Researcher: The target is the ribosomal subunit interface protein from Candidatus Kuenenbacteria: MLSINYTYKNISERDKKFLQDYCLKKLDRFKVLMKRFREEECRLEVKAEAFATKAAYKVELIIHLPGNILMAKEDDHTIIEATDLAVDKLIIQLRKLISKNQ

The starting binder is a nanobody, numbered sequentially rather than by an antibody scheme: QLQLVESGGGLVQAGGSMRLSCAASGTESIDGMGWHRQAPGKQRELVARVYNIFTIYDDSVKGRFTISRDNTKNTVYLQMNSLKVEDTAVYYCAAFRLADRPGGGNRDYWGQGTQVTVSS

Co-folded model of the target and the binder:
């Protein structure tokens, strides 16, 4: 199993629960891609920060793979969109990595 | 409807091990399963969750507890090692179905709970 670790800064408990549930759903796209890896040798970090004065959220995803680390960071006015953008960016990188390794 | 049947709780010495299991039955589809716990006078808190290829652990149990799932039996397990007195709680099996779209309502299902008591 691939472990997920969540780190929060200035995030409400409601937004923490919402992020965790929503992030899992969006990460379904990893199933096929992760078949190339030993899942127990991988881990995912999900970092979220809220900026009250800017009414914005930052979401950073870091996936640790055997021999590689990929990261994506996005911000938006909603935690949903920041998460979507970060996941999309990470998936692109993961597909590129898999293509290089054939 | 979904029914969750828990087993495996009891009394154990600090430093010991215990394995919890929970079988889900019914016609409802579920996306994931997990364990929560509630110590006396405290709120119920997440212990571990499994969804798809992913696992999540509370920081207090990382390295000591292992969650696993048998999809052929719709069963989740919690292997608890290096138990501490502070792990004493009622442990609840949970199953969940995530909403299909943002802002939708997730569905959570709960077992009856099983007491785990860790003595010094």

Where does it sit?

Modeller: Every structure and binding effect here comes from computation, not measurement. The binder's CDR2 pairs backbone to backbone with the target's strand at L2 and I4, and covers a hydrophobic patch extending to target L24 and L27. CDR3 lies over a more polar, helical surface around target D21, Y22 and K25.

Researcher: What do N52H and I53F do in CDR2?

Modeller: The design scores far below the start, which remains the parent. N52 hydrogen-bonds to target D28, while I53 rests against target K31, M34 and E39. The rings may crowd this corner, but there is no reliable pose to confirm that.

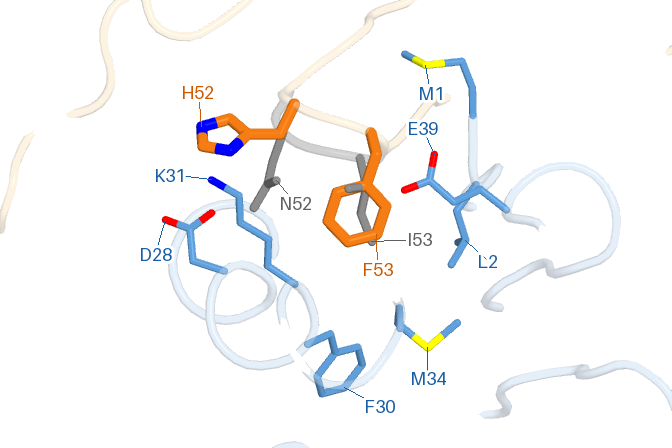
N52H and I53F near target D28, K31 and M34, with old side chains gray, new ones orange and target residues blue. Only one of the repeated predictions is pictured each time, with dashes for its possible hydrogen bonds; the discussion ignores those that don't recur across predictions.

Researcher: And Y51A in CDR2, with N106S in CDR3?

Modeller: Predicted binding is about unchanged, so the parent stays. Alanine still touches target L24 but loses tyrosine's hydrogen bond to target D28. Serine only grazes target K17 and D21, giving up asparagine's bond to the latter. Both bonds seem dispensable here.

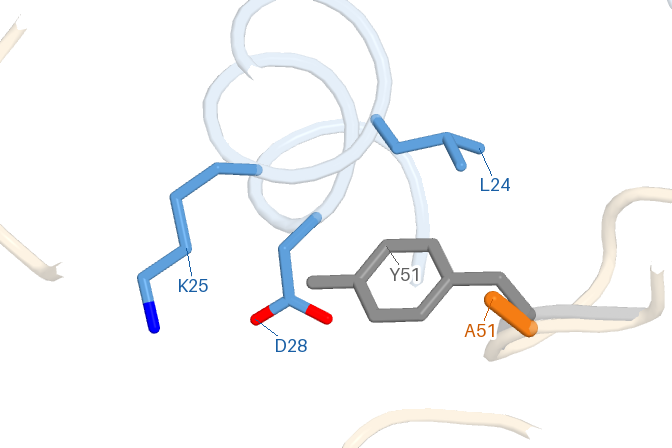
Y51A beside target L24, K25 and D28.

Researcher: How about I30Y, T55I and L98P?

Modeller: They score level with the parent and are not kept. Position 30, in CDR1, makes no lasting contact either way. I55 preserves the strand pairing and adds contact with target S3, while P98 touches target L24 and K25 instead of D21 and K25.

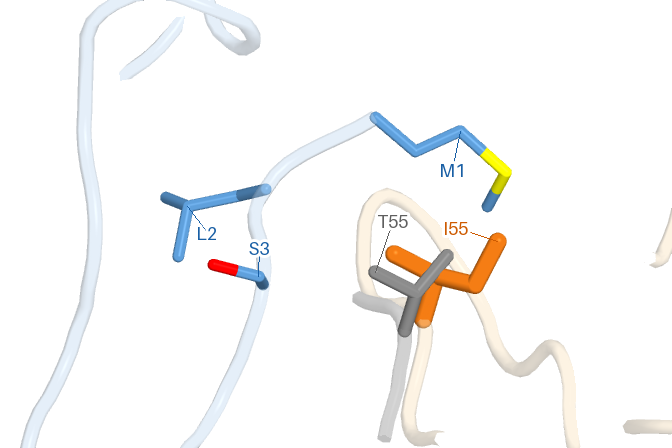
T55I beside target M1, L2 and S3.

Researcher: What about F54Y, T55V and G103Y?

Modeller: These are predicted to improve binding, giving a new parent. Y54 keeps the ring against target L2, I4 and L27, reaches L24, and hydrogen-bonds to the L27 backbone. V55, whose branched shape suits a strand, retains the pairing and adds target S3. In CDR3, Y103 covers target F18 and I80, where glycine only brushed F18. No single mutation can take the credit.

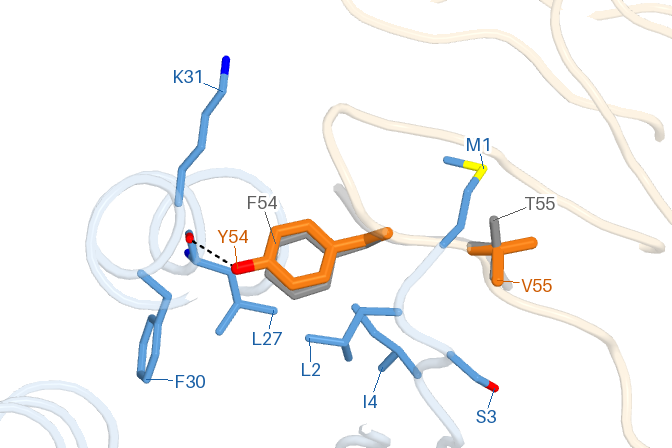
F54Y and T55V among target L2, S3, I4 and L27.

Researcher: On that parent, what do Y51K and F96L do?

Modeller: Affinity is expected to fall sharply, so both are dropped. Y51 lies against target L24 and bonds to D28, whereas binder F96 has no consistent contact. Lysine might seem a good partner for that aspartate, but its charge may sit badly beside the leucine. Without a dependable pose, F96L could equally be responsible.

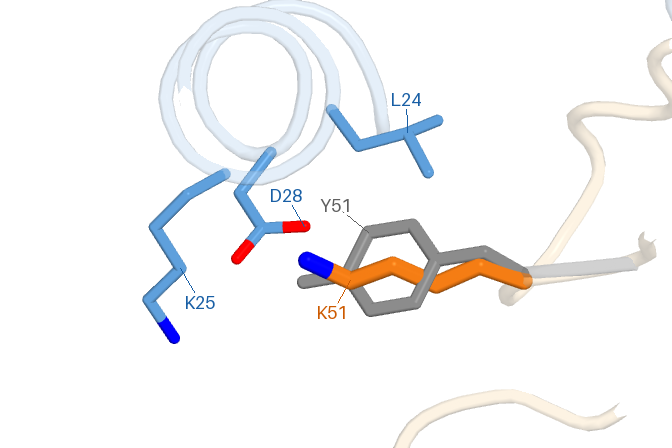
Y51K laid onto the parent's pose, near target L24, K25 and D28.

Researcher: And Y51V with D100S?

Modeller: That design scores about the same, and the parent stands. Valine keeps target L24 but loses D28, and serine trades a salt bridge to target K25 for simple contact. Binder A99 gains a backbone hydrogen bond to target D21, while Y103 leaves target F18 and I80, so gains may offset losses.

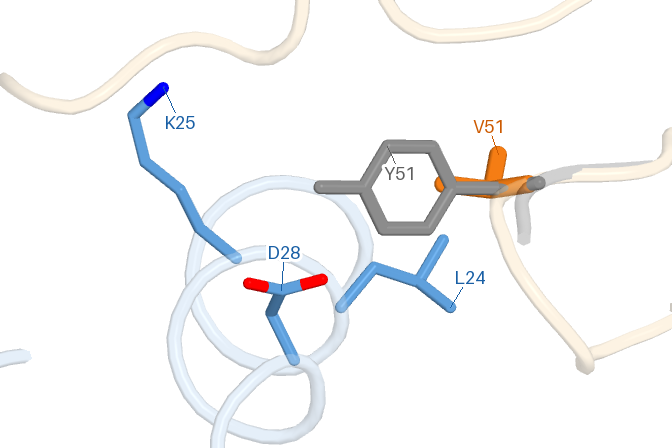
Y51V beside target L24, K25 and D28.

Researcher: What happens with D100G and Y103G in CDR3?

Modeller: The pair is expected to enhance affinity and is carried forward. The contacts don't explain why: the salt bridge to target K25 disappears, as does the ring against target F18 and I80. Glycine may let the loop settle more comfortably. Position 103 is now back to its starting residue.

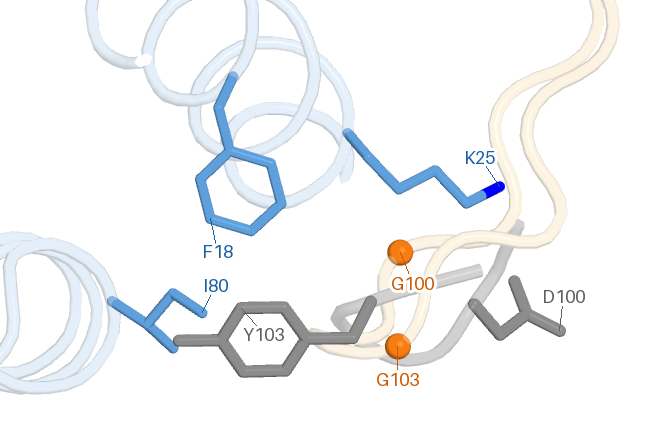
D100G and Y103G near target F18, K25 and I80.

Researcher: What about Y54D and I56Y?

Modeller: They are predicted to impair binding severely and are discarded. In the parent, Y54 covers the hydrophobic patch, with I56 alongside against target I4, Y6 and L24. The variant cannot be placed with confidence, but burying aspartate among leucines should be costly, and tyrosine may be too large at 56.

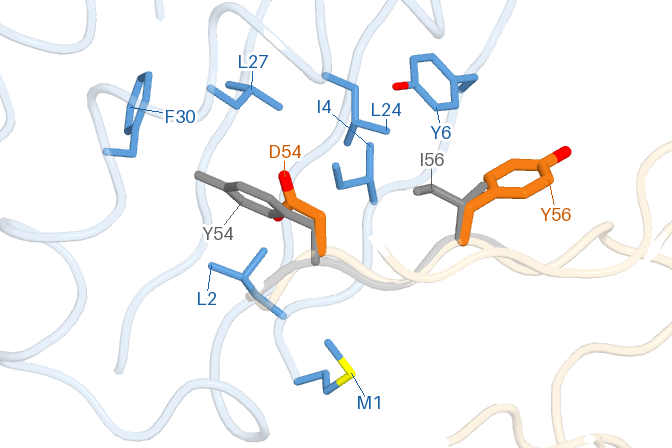
Y54D and I56Y laid onto the parent's pose, near target I4, Y6, L24 and L27.

Researcher: How does Y54W fare alongside V50F?

Modeller: It scores below the parent, which stays. F50 touches target M1, as valine did. Tryptophan reaches target F30 and L44, but loses L24 and the hydrogen bond to the L27 backbone. Binder I53 also slips off target E39. The larger rings may disturb the fit, though their effects can't be separated.

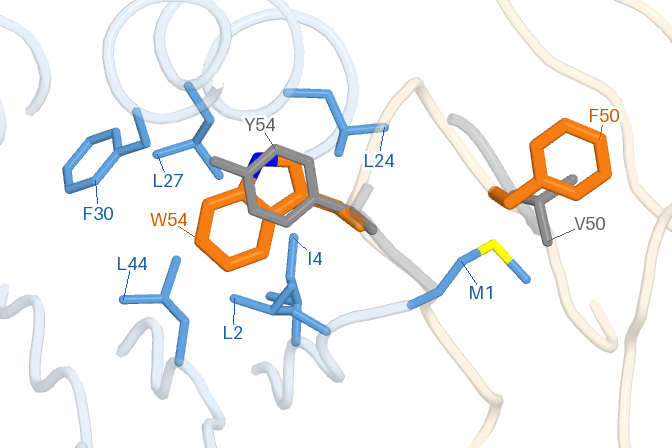
Y54W and V50F among target M1, L27, F30 and L44.

Researcher: And I53T, R101N and P102G?

Modeller: A large drop in affinity is predicted, so none is kept. In the parent, I53 contacts target K31, M34 and E39, R101 skims target Y22, and P102 rests on target I80. Threonine offers less nonpolar surface, and glycine removes proline's rigidity. Either could matter, but no convincing pose emerges.

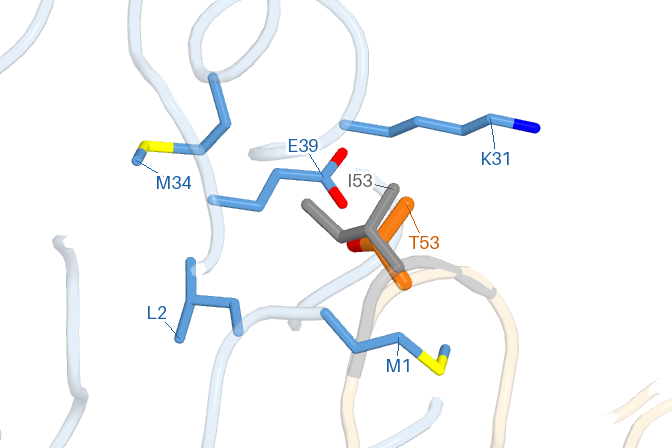
I53T laid onto the parent's pose, near target K31, M34 and E39.

Researcher: What do N52D and Y54F do?

Modeller: Expected affinity hardly moves, and the parent is retained. D52 replaces hydrogen bonds to target D28 and K31 with a salt bridge to K31. F54 stays against target L2, I4 and L27, but loses L24 and the hydroxyl's hydrogen bond. Either those matter little or the salt bridge compensates.

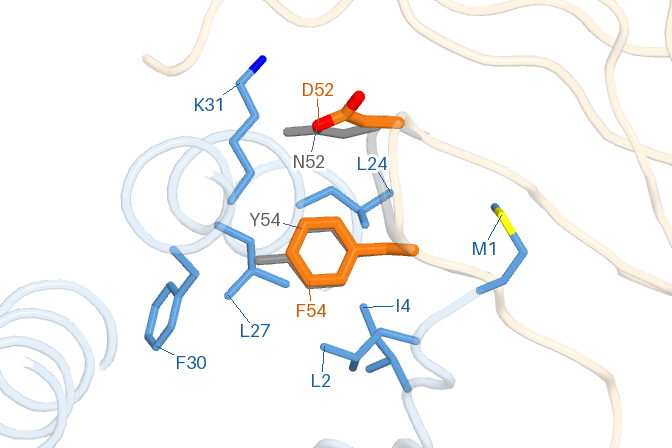
N52D and Y54F near target L2, I4, L27 and K31.

Researcher: How about A99L with N106S?

Modeller: This design scores above the parent and replaces it. A99 only brushed target K25, and leucine makes no stable contact. N106 was scarcely touching target D21, whereas serine hydrogen-bonds to both K17 and D21. Binder R101 now lies against target Y22 and I80 and forms a salt bridge with E81, while binder P102 leaves I80. This suggests a loop rearrangement. N106S brought no gain alongside Y51A, so its setting may matter.

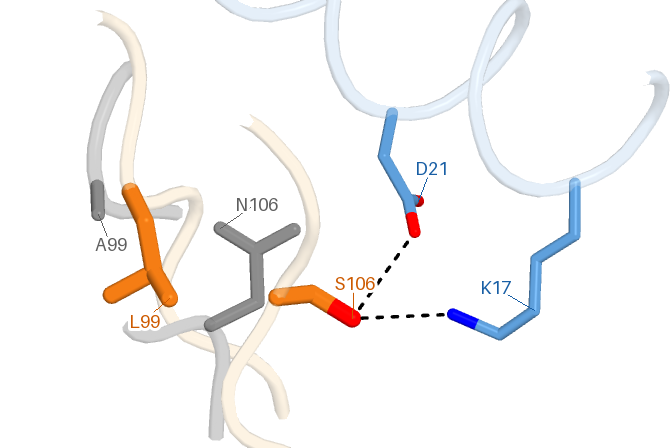
N106S and A99L, with target K17 and D21.

Researcher: What about I53W and V55F?

Modeller: Predicted binding is much weaker, so the parent stays. I53 and V55 make the backbone bonds to target L2 and I4. Bulky rings could keep the strands apart, although the variant has no trustworthy pose to show it.

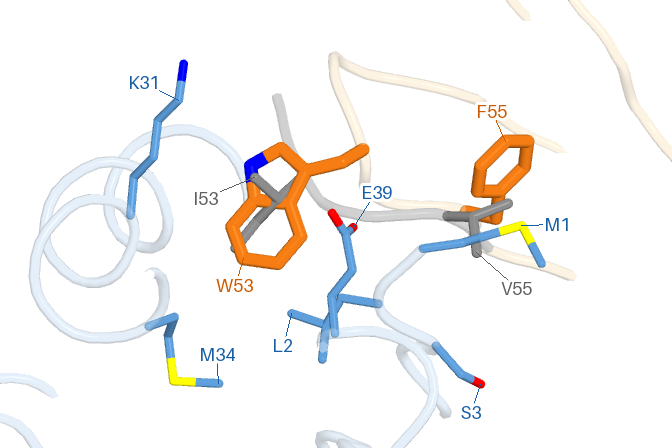
I53W and V55F near target L2, S3, K31 and M34.

Researcher: And S106Q with D108Y?

Modeller: The pair scores far below the parent and is set aside. It replaces both the serine bonded to target K17 and D21 and the aspartate that forms a salt bridge with K17. The resulting placement is uncertain, but disruption of that polar network is a plausible cause.

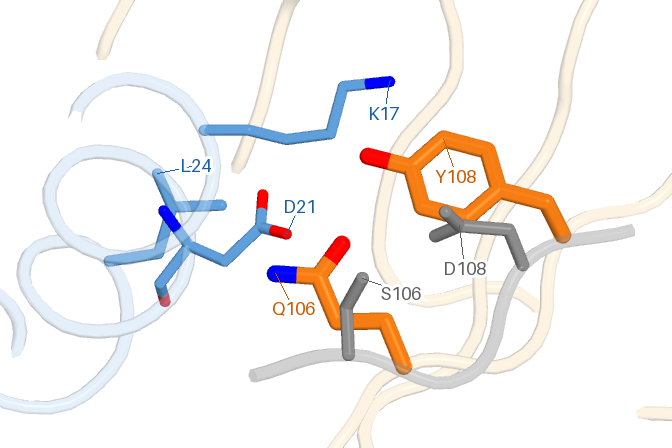
S106Q and D108Y near target K17, D21 and L24.

Researcher: What happens with R49Y, Y54W and V55H?

Modeller: They are expected to reduce affinity greatly, and none is retained. Tyrosine cannot reproduce R49's salt bridge to target D21, tryptophan lacks the hydroxyl that bonds to target L27, and histidine puts a polar ring where valine meets target M1 and S3. With no reliable pose, any could contribute.

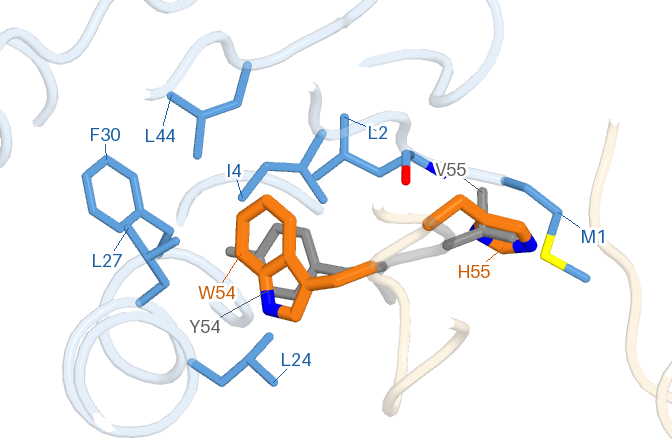
Y54W and V55H near target M1, L2, I4 and L27.

Researcher: And L98I with S106R?

Modeller: This also scores far below the parent, which stays. I98 keeps target L24 and K25 but loses D21. R106 forms a salt bridge with target D21 in place of serine's bonds to K17 and D21. Meanwhile, binder R49 loses its own bridge to that aspartate, and I56 leaves target L24. The arginines may compete, and new backbone bonds to target K25 apparently don't compensate.

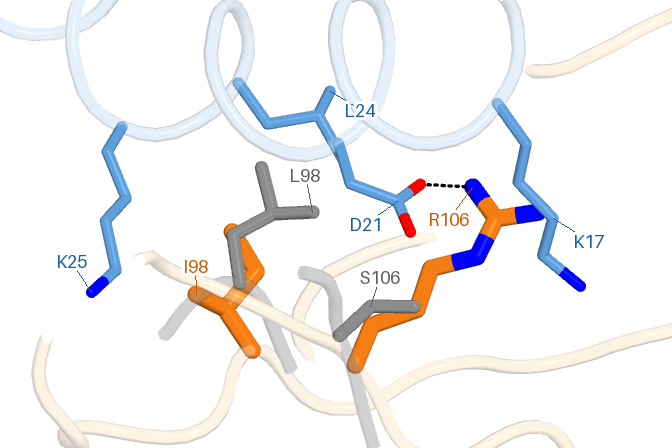
L98I and S106R near target K17, D21, L24 and K25.

Researcher: Which design ranks highest overall?

Modeller: The one carrying F54Y, T55V, A99L, D100G and N106S, which scores far above the start and has a confidently predicted interface: QLQLVESGGGLVQAGGSMRLSCAASGTESIDGMGWHRQAPGKQRELVARVYNIYVIYDDSVKGRFTISRDNTKNTVYLQMNSLKVEDTAVYYCAAFRLLGRPGGGSRDYWGQGTQVTVSS

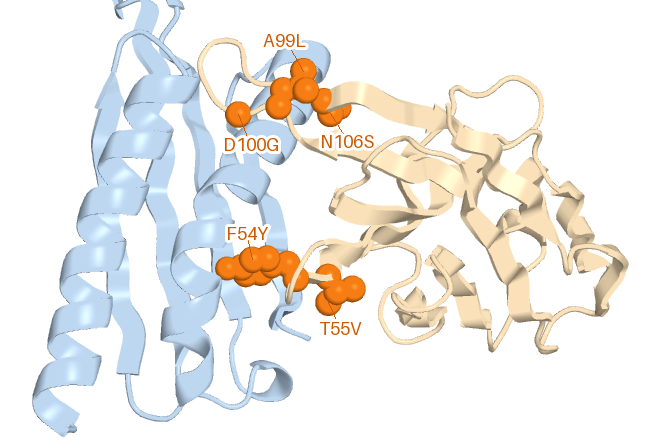
The whole final complex, with the target pale blue, the binder pale orange and side chains that differ from the start as orange spheres.

Researcher: So what does this target want from a binder?

Modeller: The predictions favor a CDR2 paired with the target's strand at L2 and I4, with isoleucine at binder positions 53 and 56 and a compact, branched residue at 55. Position 54 suits tyrosine or phenylalanine against the hydrophobic patch. Position 51 tolerates tyrosine or a small nonpolar residue, and 52 accepts asparagine or aspartate beside target K31.

On the polar side, they favor R49 paired with target D21, a small serine at 106 linking target K17 and D21, and D108 facing target K17. Binder L98 lies along that helix, and R101 reaches target E81 and D84.

They argue against charge at 54, lysine at 51, bulky rings at 53, 55 or 56, tryptophan at 54, and long side chains at 106. Each warning comes from combined mutations, so the blame on any one position remains an inference.